Designing an antibody Fv against the Pathogenicity locus protein

The starting design is an antibody Fv, a pair of heavy-chain and light-chain variable domains, with no reliably predicted position on its target, the Pathogenicity locus protein.

Target sequence: MAFSELEKEQLLQLKYVGDKIIERLQQMELDSFEKLRNSNLDEILNKGALLTGSSCWKNSHQAKTAIQNILAWVNQS

Starting design: VH: QVQLVQSGAEVKKPGASVKVSCKASGYTITNFAMNWVRQAPGQGLEWMGNIYPGIDETNYNEKFKNRVTMTRDTSTSTVYMELSSLRSEDTAVYYCARDTRTGFAYWGQGTLVTVSS VL: DIVMTQSPDSLAVSLGERATINCKSSQSLYDEESDQTYLTWYQQKPGQPPKLLIYWRSNRHSGVPDRFSGSGSGTDFTLTISSLQAEDVAVYYCQNNNVDPSTFGGGTKVEIK

The two are predicted to dock like this:
Amino acid sequence: MAFSELEKEQLLQLKYVGDKIIERLQQMELDSFEKLRNSNLDEILNKGALLTGSSCWKNSHQAKTAIQNILAWVNQS
Amino acid sequence: QVQLVQSGAEVKKPGASVKVSCKASGYTITNFAMNWVRQAPGQGLEWMGNIYPGIDETNYNEKFKNRVTMTRDTSTSTVYMELSSLRSEDTAVYYCARDTRTGFAYWGQGTLVTVSS
Amino acid sequence: DIVMTQSPDSLAVSLGERATINCKSSQSLYDEESDQTYLTWYQQKPGQPPKLLIYWRSNRHSGVPDRFSGSGSGTDFTLTISSLQAEDVAVYYCQNNNVDPSTFGGGTKVEIK
């Protein structure tokens, strides 16, 4: 399953969110707002580190902020 | 129509705490971060941290991490910043500002906090 | 912390003339994930909160007059007021809105000569 076009559109308006973050979320099988609501910041950052084989992404300020923005958005939409 | 209205000015003694409120209207506060920025008299702007009210996540400037607490009450659309162990150098105007993908587009009117012995 | 250095500290410009304000960041403000440079400019008049002028280095915020423009490359950024108006007398701040802690330049006071 993948994000709908409407879901993608909403996420792309968020600070630090681009196509790469959306692609990573889909690769983590966090590809709907419902799945994101059932997750948390640390879980997503850790899944991203496992997916990429590196802790650099999960430790970056921009990655953390992008995920915080996404989680805030989906918890109200 | 987005509006941020802050609590009134405060006068405090060194060692006390202050809690400034920021009431939001015209948008859903749980969708965006709220930032706190202060400005000492005649000085520039200093970011203190932010809160994501919808997920109750906070990020503090390390300079303030041991003295600042940011909280929210989503039922009243209000965020709070509390600064403890006040010193004279904490005398400043404290602003709340809503983060957007395009920067801090919306600011509260500011709250003057004066710390004097 | 990213240090934001503005110059000059103050600037006096005749009405209708160009004002140029410089800002230098100690590190890149580019975010590869969103492909944006998070350099922001604010205008602040006495007794008022800052007002957003420019975001992402060069994008004007809604309602900001065309005479305001932002530019830059690398870590060097510029705010330009192409034809200074009386209402442009203010202090201008650049901001790192890319890396925590978010940091501001020291400000540039623009006055009429």

All structures and binding outcomes here are computer predictions, not measurements. Residues are numbered sequentially along each chain, not by an antibody numbering scheme. Each round modifies the reference, the best design so far, and is compared with it.

Round 1. For binding, is light-chain p.Ser34Phe an improvement or a regression over the starting design? Result: a predicted regression. This CDR-L1 substitution trades a small hydroxyl side chain for an aromatic ring. Neither version is placed reliably on the target, so contacts cannot explain the loss. The starting design remains the reference.

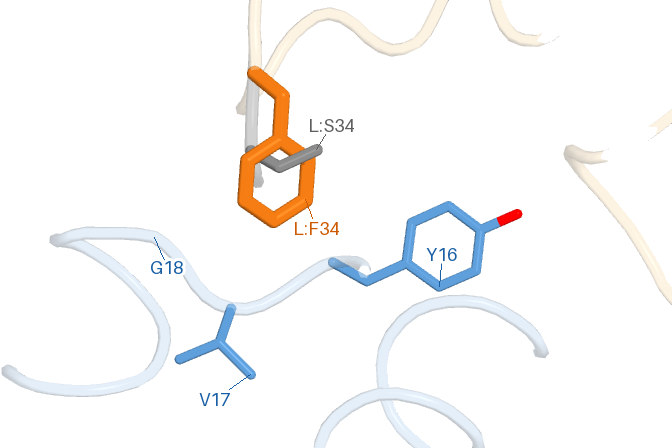
Light-chain p.Ser34Phe near target Tyr16, Val17 and Gly18, with the old side chain gray, the new one orange and target residues blue. Each close-up shows one of several predicted models, with close polar atoms joined by dashes; the discussion ignores those that don't recur across predictions.

Round 2. How does heavy-chain p.Arg101Tyr alter the interaction with the target? Result: the predicted interaction is about the same. The CDR-H3 arginine has no dependable placement, whereas the tyrosine rests against target Leu14, Asn69 and Trp73. That packing brings no clear advantage, and the arginine stays.

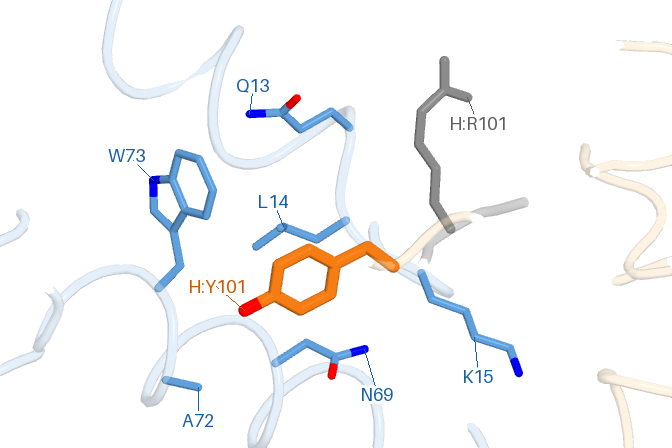
Heavy-chain p.Arg101Tyr with target Leu14, Asn69 and Trp73.

Round 3. Could heavy-chain p.Phe32Ile/light-chain p.Asn98Lys weaken the interaction? Result: unlikely; binding is expected to stay similar. CDR-H1 loses an aromatic ring and CDR-L3 gains a positive charge, but the pose is uncertain before and after, leaving no contacts to interpret. Neither substitution is kept.

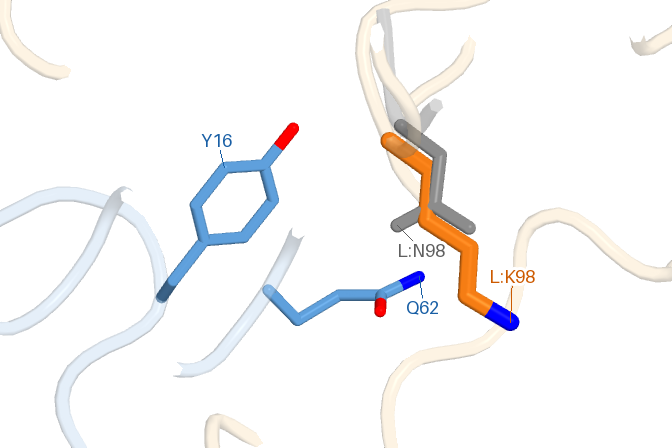
Light-chain p.Asn98Lys with target Tyr16 and Gln62.

Round 4. Is light-chain p.Glu33Asp/p.Val99Pro an improvement or a regression? Result: a large improvement in predicted binding, and the new reference. Previously unplaced, both positions now have defined contacts. In CDR-L1, Asp33 hydrogen-bonds to the backbone of target Gly18, Asp19, Lys20 and Ile21, where a loop enters a helix. The first turn of a helix exposes backbone NH groups, and the short carboxylate probably caps them. In CDR-L3, the rigid Pro99 ring lies against target Tyr16, His61, Gln62 and Thr65. Either substitution, or both, could account for the gain.

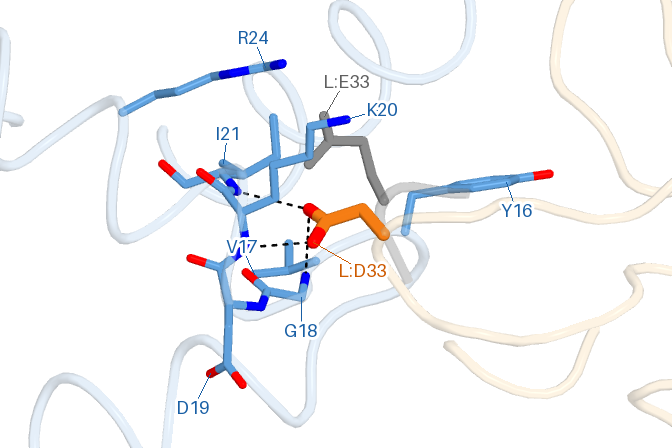
Light-chain p.Glu33Asp with target Gly18, Asp19, Lys20 and Ile21.

Round 5. What does light-chain p.Ser34Thr/p.Asn97Arg do to the interaction? Result: the modelled interaction is greatly diminished, and the reference stands. Light-chain Thr34 keeps serine's contact with target Tyr16 and also reaches Val17. In CDR-L3, Asn97 hydrogen-bonds to target Lys15; the arginine makes backbone hydrogen bonds but brings a positive charge close to that lysine. Repulsion is a plausible cause, though untested alone, and contacts with target Leu41, Thr65 and Ala72 are also lost.

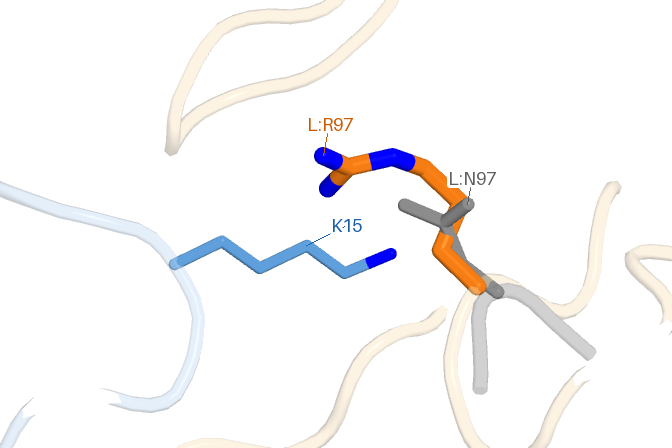
Light-chain p.Asn97Arg with target Lys15.

Round 6. Could heavy-chain p.Asn31Arg weaken the interaction? Result: unlikely; it is predicted to strengthen it, and is carried forward. The CDR-H1 asparagine hydrogen-bonds to the backbone of target Ala72 and touches Gln76. Arginine instead bonds to the backbone of target Trp73 and lies against that residue, whose aromatic ring may suit a long, positive side chain. Elsewhere, light-chain Glu32 gains a salt bridge with target Lys20, so the benefit may not be wholly local.

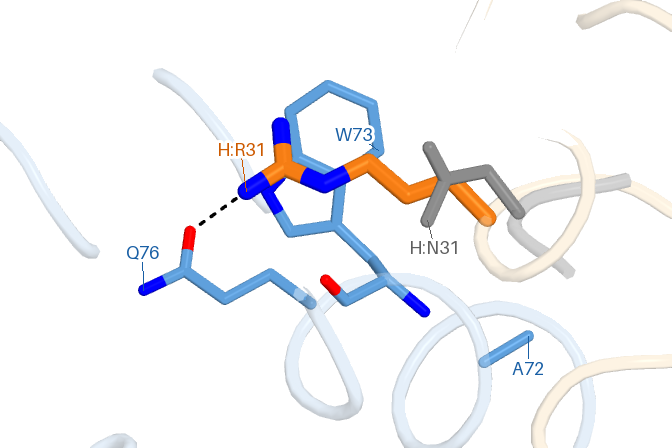
Heavy-chain p.Asn31Arg with target Ala72, Trp73 and Gln76.

Round 7. Is heavy-chain p.Gly54Ser/light-chain p.Asp33Tyr an improvement or a regression? Result: a large predicted regression, so both are dropped. Light-chain Tyr33 meets target Lys20, Ile21, Trp57 and Ala63, but aspartate's hydrogen-bond network gives way to a backbone link with target Gly18. In CDR-H2, Ser54 exchanges glycine's backbone bond to target Asn75 for a bond to the Ala72 backbone. Losing the helix cap probably matters, although the serine may contribute.

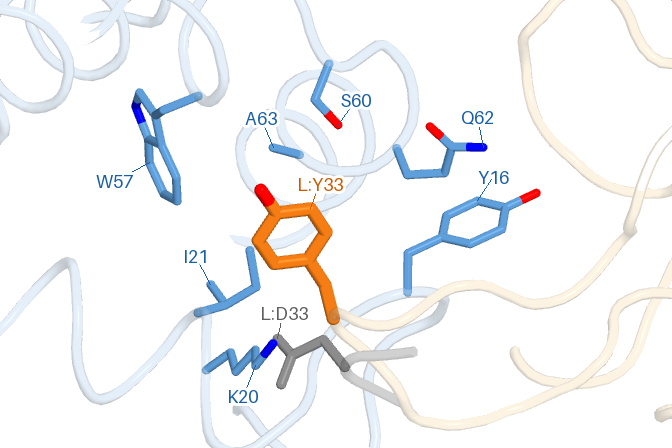
Light-chain p.Asp33Tyr with target Lys20, Ile21, Trp57 and Ala63.

Round 8. How does heavy-chain p.Asn59Asp/light-chain p.Tyr38Trp alter the interaction? Result: predicted binding is sharply diminished, and the reference is unchanged. In CDR-H2, Asp59 replaces hydrogen bonds to target Lys64 and Gln68 with a salt bridge to Lys64. In CDR-L1, Trp38 still contacts target Lys15 and Tyr16 but lacks tyrosine's hydrogen bond to the Tyr16 backbone. The missing bonds at either site could outweigh the new charge pair.

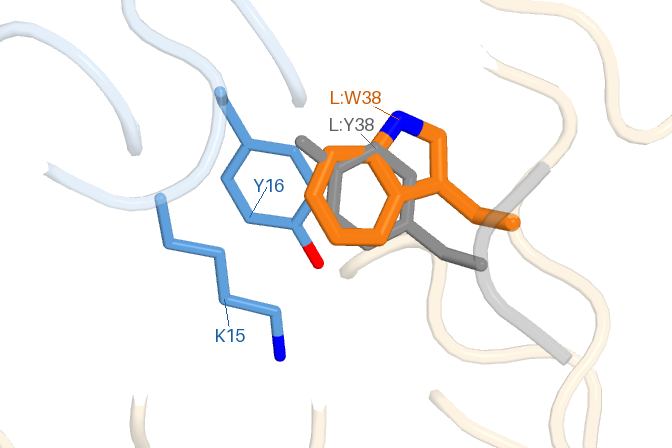
Light-chain p.Tyr38Trp with target Lys15 and Tyr16.

Round 9. Could heavy-chain p.Arg31His/light-chain p.Pro99Val weaken the interaction? Result: yes, it is predicted to weaken it greatly, and neither is kept. Heavy-chain His31 preserves arginine's contacts with target Trp73. Light-chain Val99, however, only grazes target Tyr16, His61 and Gln62, whereas proline sits against Tyr16, His61 and Thr65. Light-chain Asp33 and Asn98 also lose hydrogen bonding. This suggests that proline helps seat the light chain, though a cost from histidine cannot be excluded.

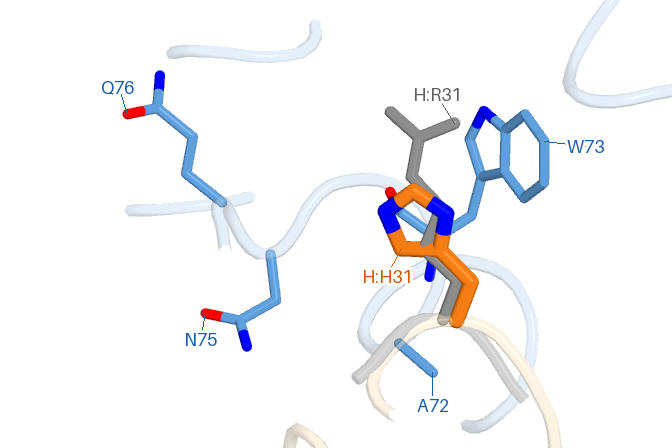
Heavy-chain p.Arg31His with target Ala72, Trp73, Asn75 and Gln76.

Round 10. Is heavy-chain p.Arg101His/light-chain p.Asp33Phe an improvement or a regression? Result: a large regression in computed binding; the reference holds. Heavy-chain position 101 shifts from target Gln13 and Lys15 to Leu14 and Lys15. Light-chain Phe33 touches target Ile21, Trp57, Gln62 and Ala63 but makes none of aspartate's hydrogen bonds. As in round 7, aromatic packing seems a poor exchange for the cap, although again a second substitution clouds the attribution.

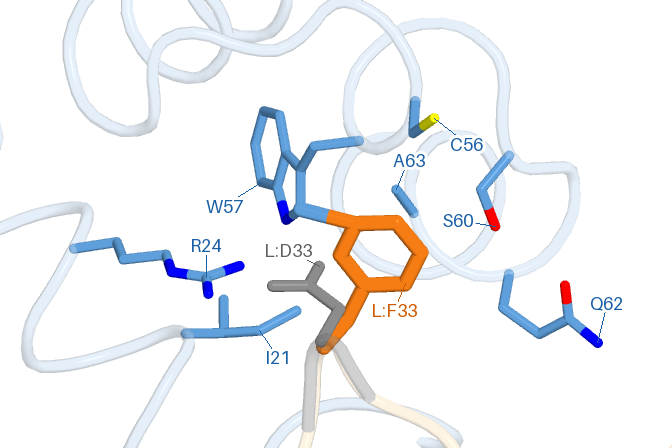
Light-chain p.Asp33Phe, with the old binder overlaid on the new pose, near target Ile21, Trp57, Gln62 and Ala63.

Round 11. How does light-chain p.Asn97Asp/p.Asn98Asp change the interaction? Result: the predicted interaction is enhanced, and this variant becomes the reference. In CDR-L3, Asp97 turns hydrogen bonding with target Lys15 into a salt bridge. Its neighbour Asp98 stays against target Tyr16 while its hydrogen bond moves from Tyr16 to His61. Heavy-chain Arg101 also gains a hydrogen bond to target Gln13. A preference for negative charge here would fit round 5, but the two aspartates are not tested separately.

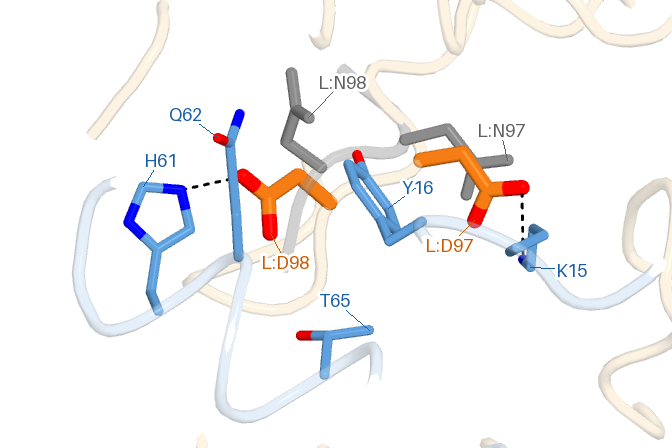
Light-chain p.Asn97Asp/p.Asn98Asp with target Lys15, Tyr16 and His61.

Round 12. Could heavy-chain p.Ile55Phe weaken the interaction? Result: yes, weaker binding is predicted, so isoleucine stays. This CDR-H2 residue rests on target Gln68 and Leu71, and phenylalanine extends the contact to Ala72. However, light-chain Glu32 loses its salt bridge with target Lys20. The local contacts do not explain the decline; perhaps the larger ring shifts how the Fv sits.

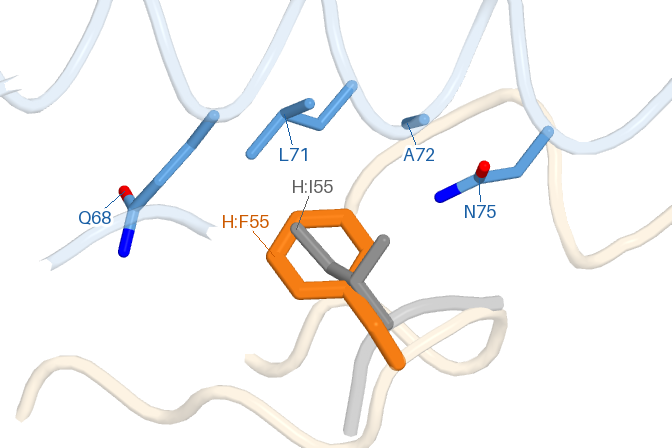
Heavy-chain p.Ile55Phe with target Gln68, Leu71 and Ala72.

Round 13. Is heavy-chain p.Gly54Ala/p.Ile55Phe an improvement or a regression? Result: a large predicted regression, and the pair is discarded. Heavy-chain Ala54 touches target Asn75 without glycine's backbone hydrogen bond, while heavy-chain Phe55 trades target Gln68 for Ala72. Since phenylalanine alone costs less against the same reference, alanine appears to add harm, possibly because the loop needs glycine's flexibility or small size.

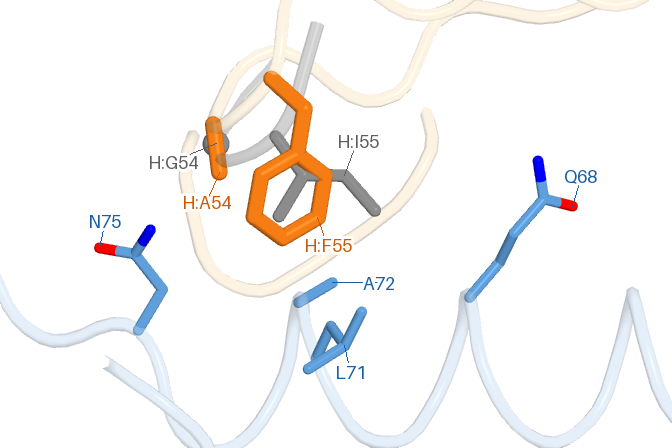
Heavy-chain p.Gly54Ala/p.Ile55Phe with target Gln68, Leu71, Ala72 and Asn75.

Round 14. What does light-chain p.Tyr38Asp do to the interaction? Result: the modelled interaction is diminished, and tyrosine is retained. Aspartate forms a salt bridge with target Lys15 and a hydrogen bond to Tyr16, but gives up tyrosine's packing against Lys15 and its bond to the Tyr16 backbone. The salt bridge to target Lys20 also disappears. Tryptophan misses the same backbone bond in round 8, suggesting that this site favors a ring and a hydroxyl together.

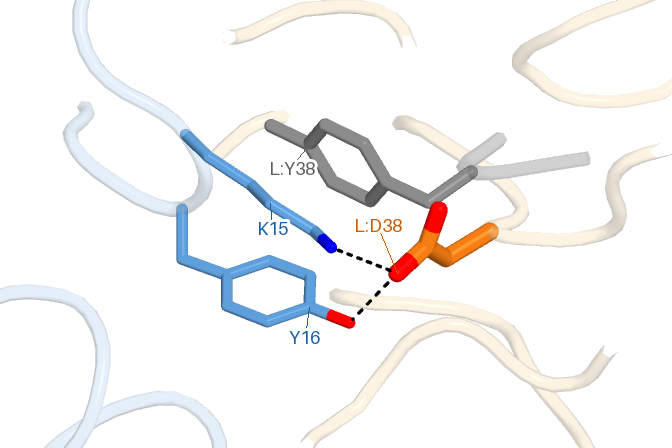
Light-chain p.Tyr38Asp with target Lys15 and Tyr16.

Round 15. Could light-chain p.Asp33Glu/p.Ser34Arg weaken the interaction? Result: yes, a large loss is predicted, and neither is adopted. Light-chain Glu33 merely brushes target Lys20, losing aspartate's bonds to the target backbone. Light-chain Arg34 keeps serine's contact with target Tyr16 and adds a bond to its backbone, while heavy-chain hydrogen bonds to target Gln13 and Asn75 vanish. Glutamate keeps the charge but is probably too long for the cap; arginine may share the blame.

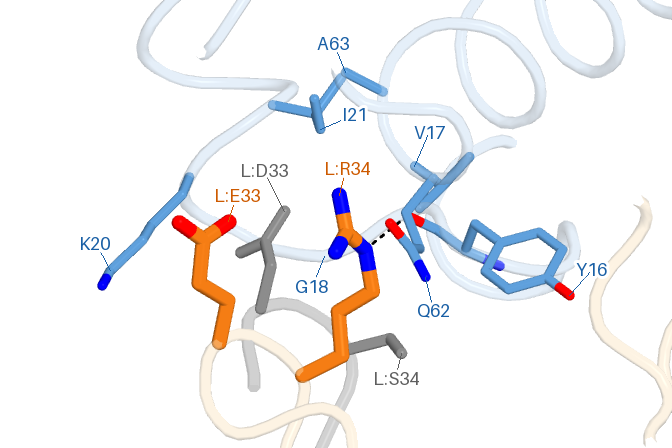
Light-chain p.Asp33Glu/p.Ser34Arg with target Tyr16, Gly18, Lys20 and Ile21.

The best design overall comes from round 11 and carries heavy-chain p.Asn31Arg with light-chain p.Glu33Asp/p.Asn97Asp/p.Asn98Asp/p.Val99Pro. Its predicted binding is far better than that of the starting design, and its interface is modelled with moderate confidence.

Final design: VH: QVQLVQSGAEVKKPGASVKVSCKASGYTITRFAMNWVRQAPGQGLEWMGNIYPGIDETNYNEKFKNRVTMTRDTSTSTVYMELSSLRSEDTAVYYCARDTRTGFAYWGQGTLVTVSS VL: DIVMTQSPDSLAVSLGERATINCKSSQSLYDEDSDQTYLTWYQQKPGQPPKLLIYWRSNRHSGVPDRFSGSGSGTDFTLTISSLQAEDVAVYYCQNDDPDPSTFGGGTKVEIK

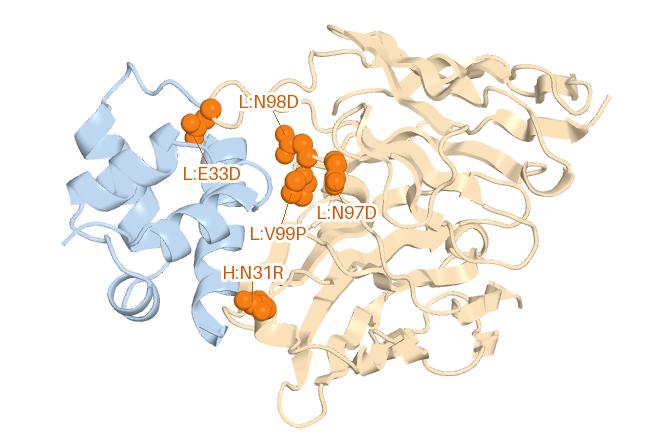
The whole final complex, with the target pale blue, the binder pale orange and side chains that differ from the start as orange spheres.

What does this target want from a binder? On the light chain, the predictions favor a short carboxylate at position 33 to meet the target backbone from Gly18 to Ile21, aspartates at 97 and 98 facing target Lys15 and His61, and proline at 99 against target Thr65. These preferences all come from paired substitutions. Light-chain position 38 favors tyrosine, which lies against target Lys15 and Tyr16 and bonds to the latter's backbone.

On the heavy chain, the predictions favor arginine at 31 against target Trp73, glycine at 54 beside target Asn75, and a branched aliphatic isoleucine at 55 against target Gln68 and Leu71. Heavy-chain Tyr52, Asn59, Asp99 and Arg101 add polar contacts with target Asn69, Lys64, Lys15 and Gln13, respectively.

The predictions argue against longer or aromatic residues at light-chain 33, positive charge at light-chain 97, and extra bulk at heavy-chain 54 and 55. They also caution against giving up a hydrogen bond to the target backbone merely to gain packing or a salt bridge.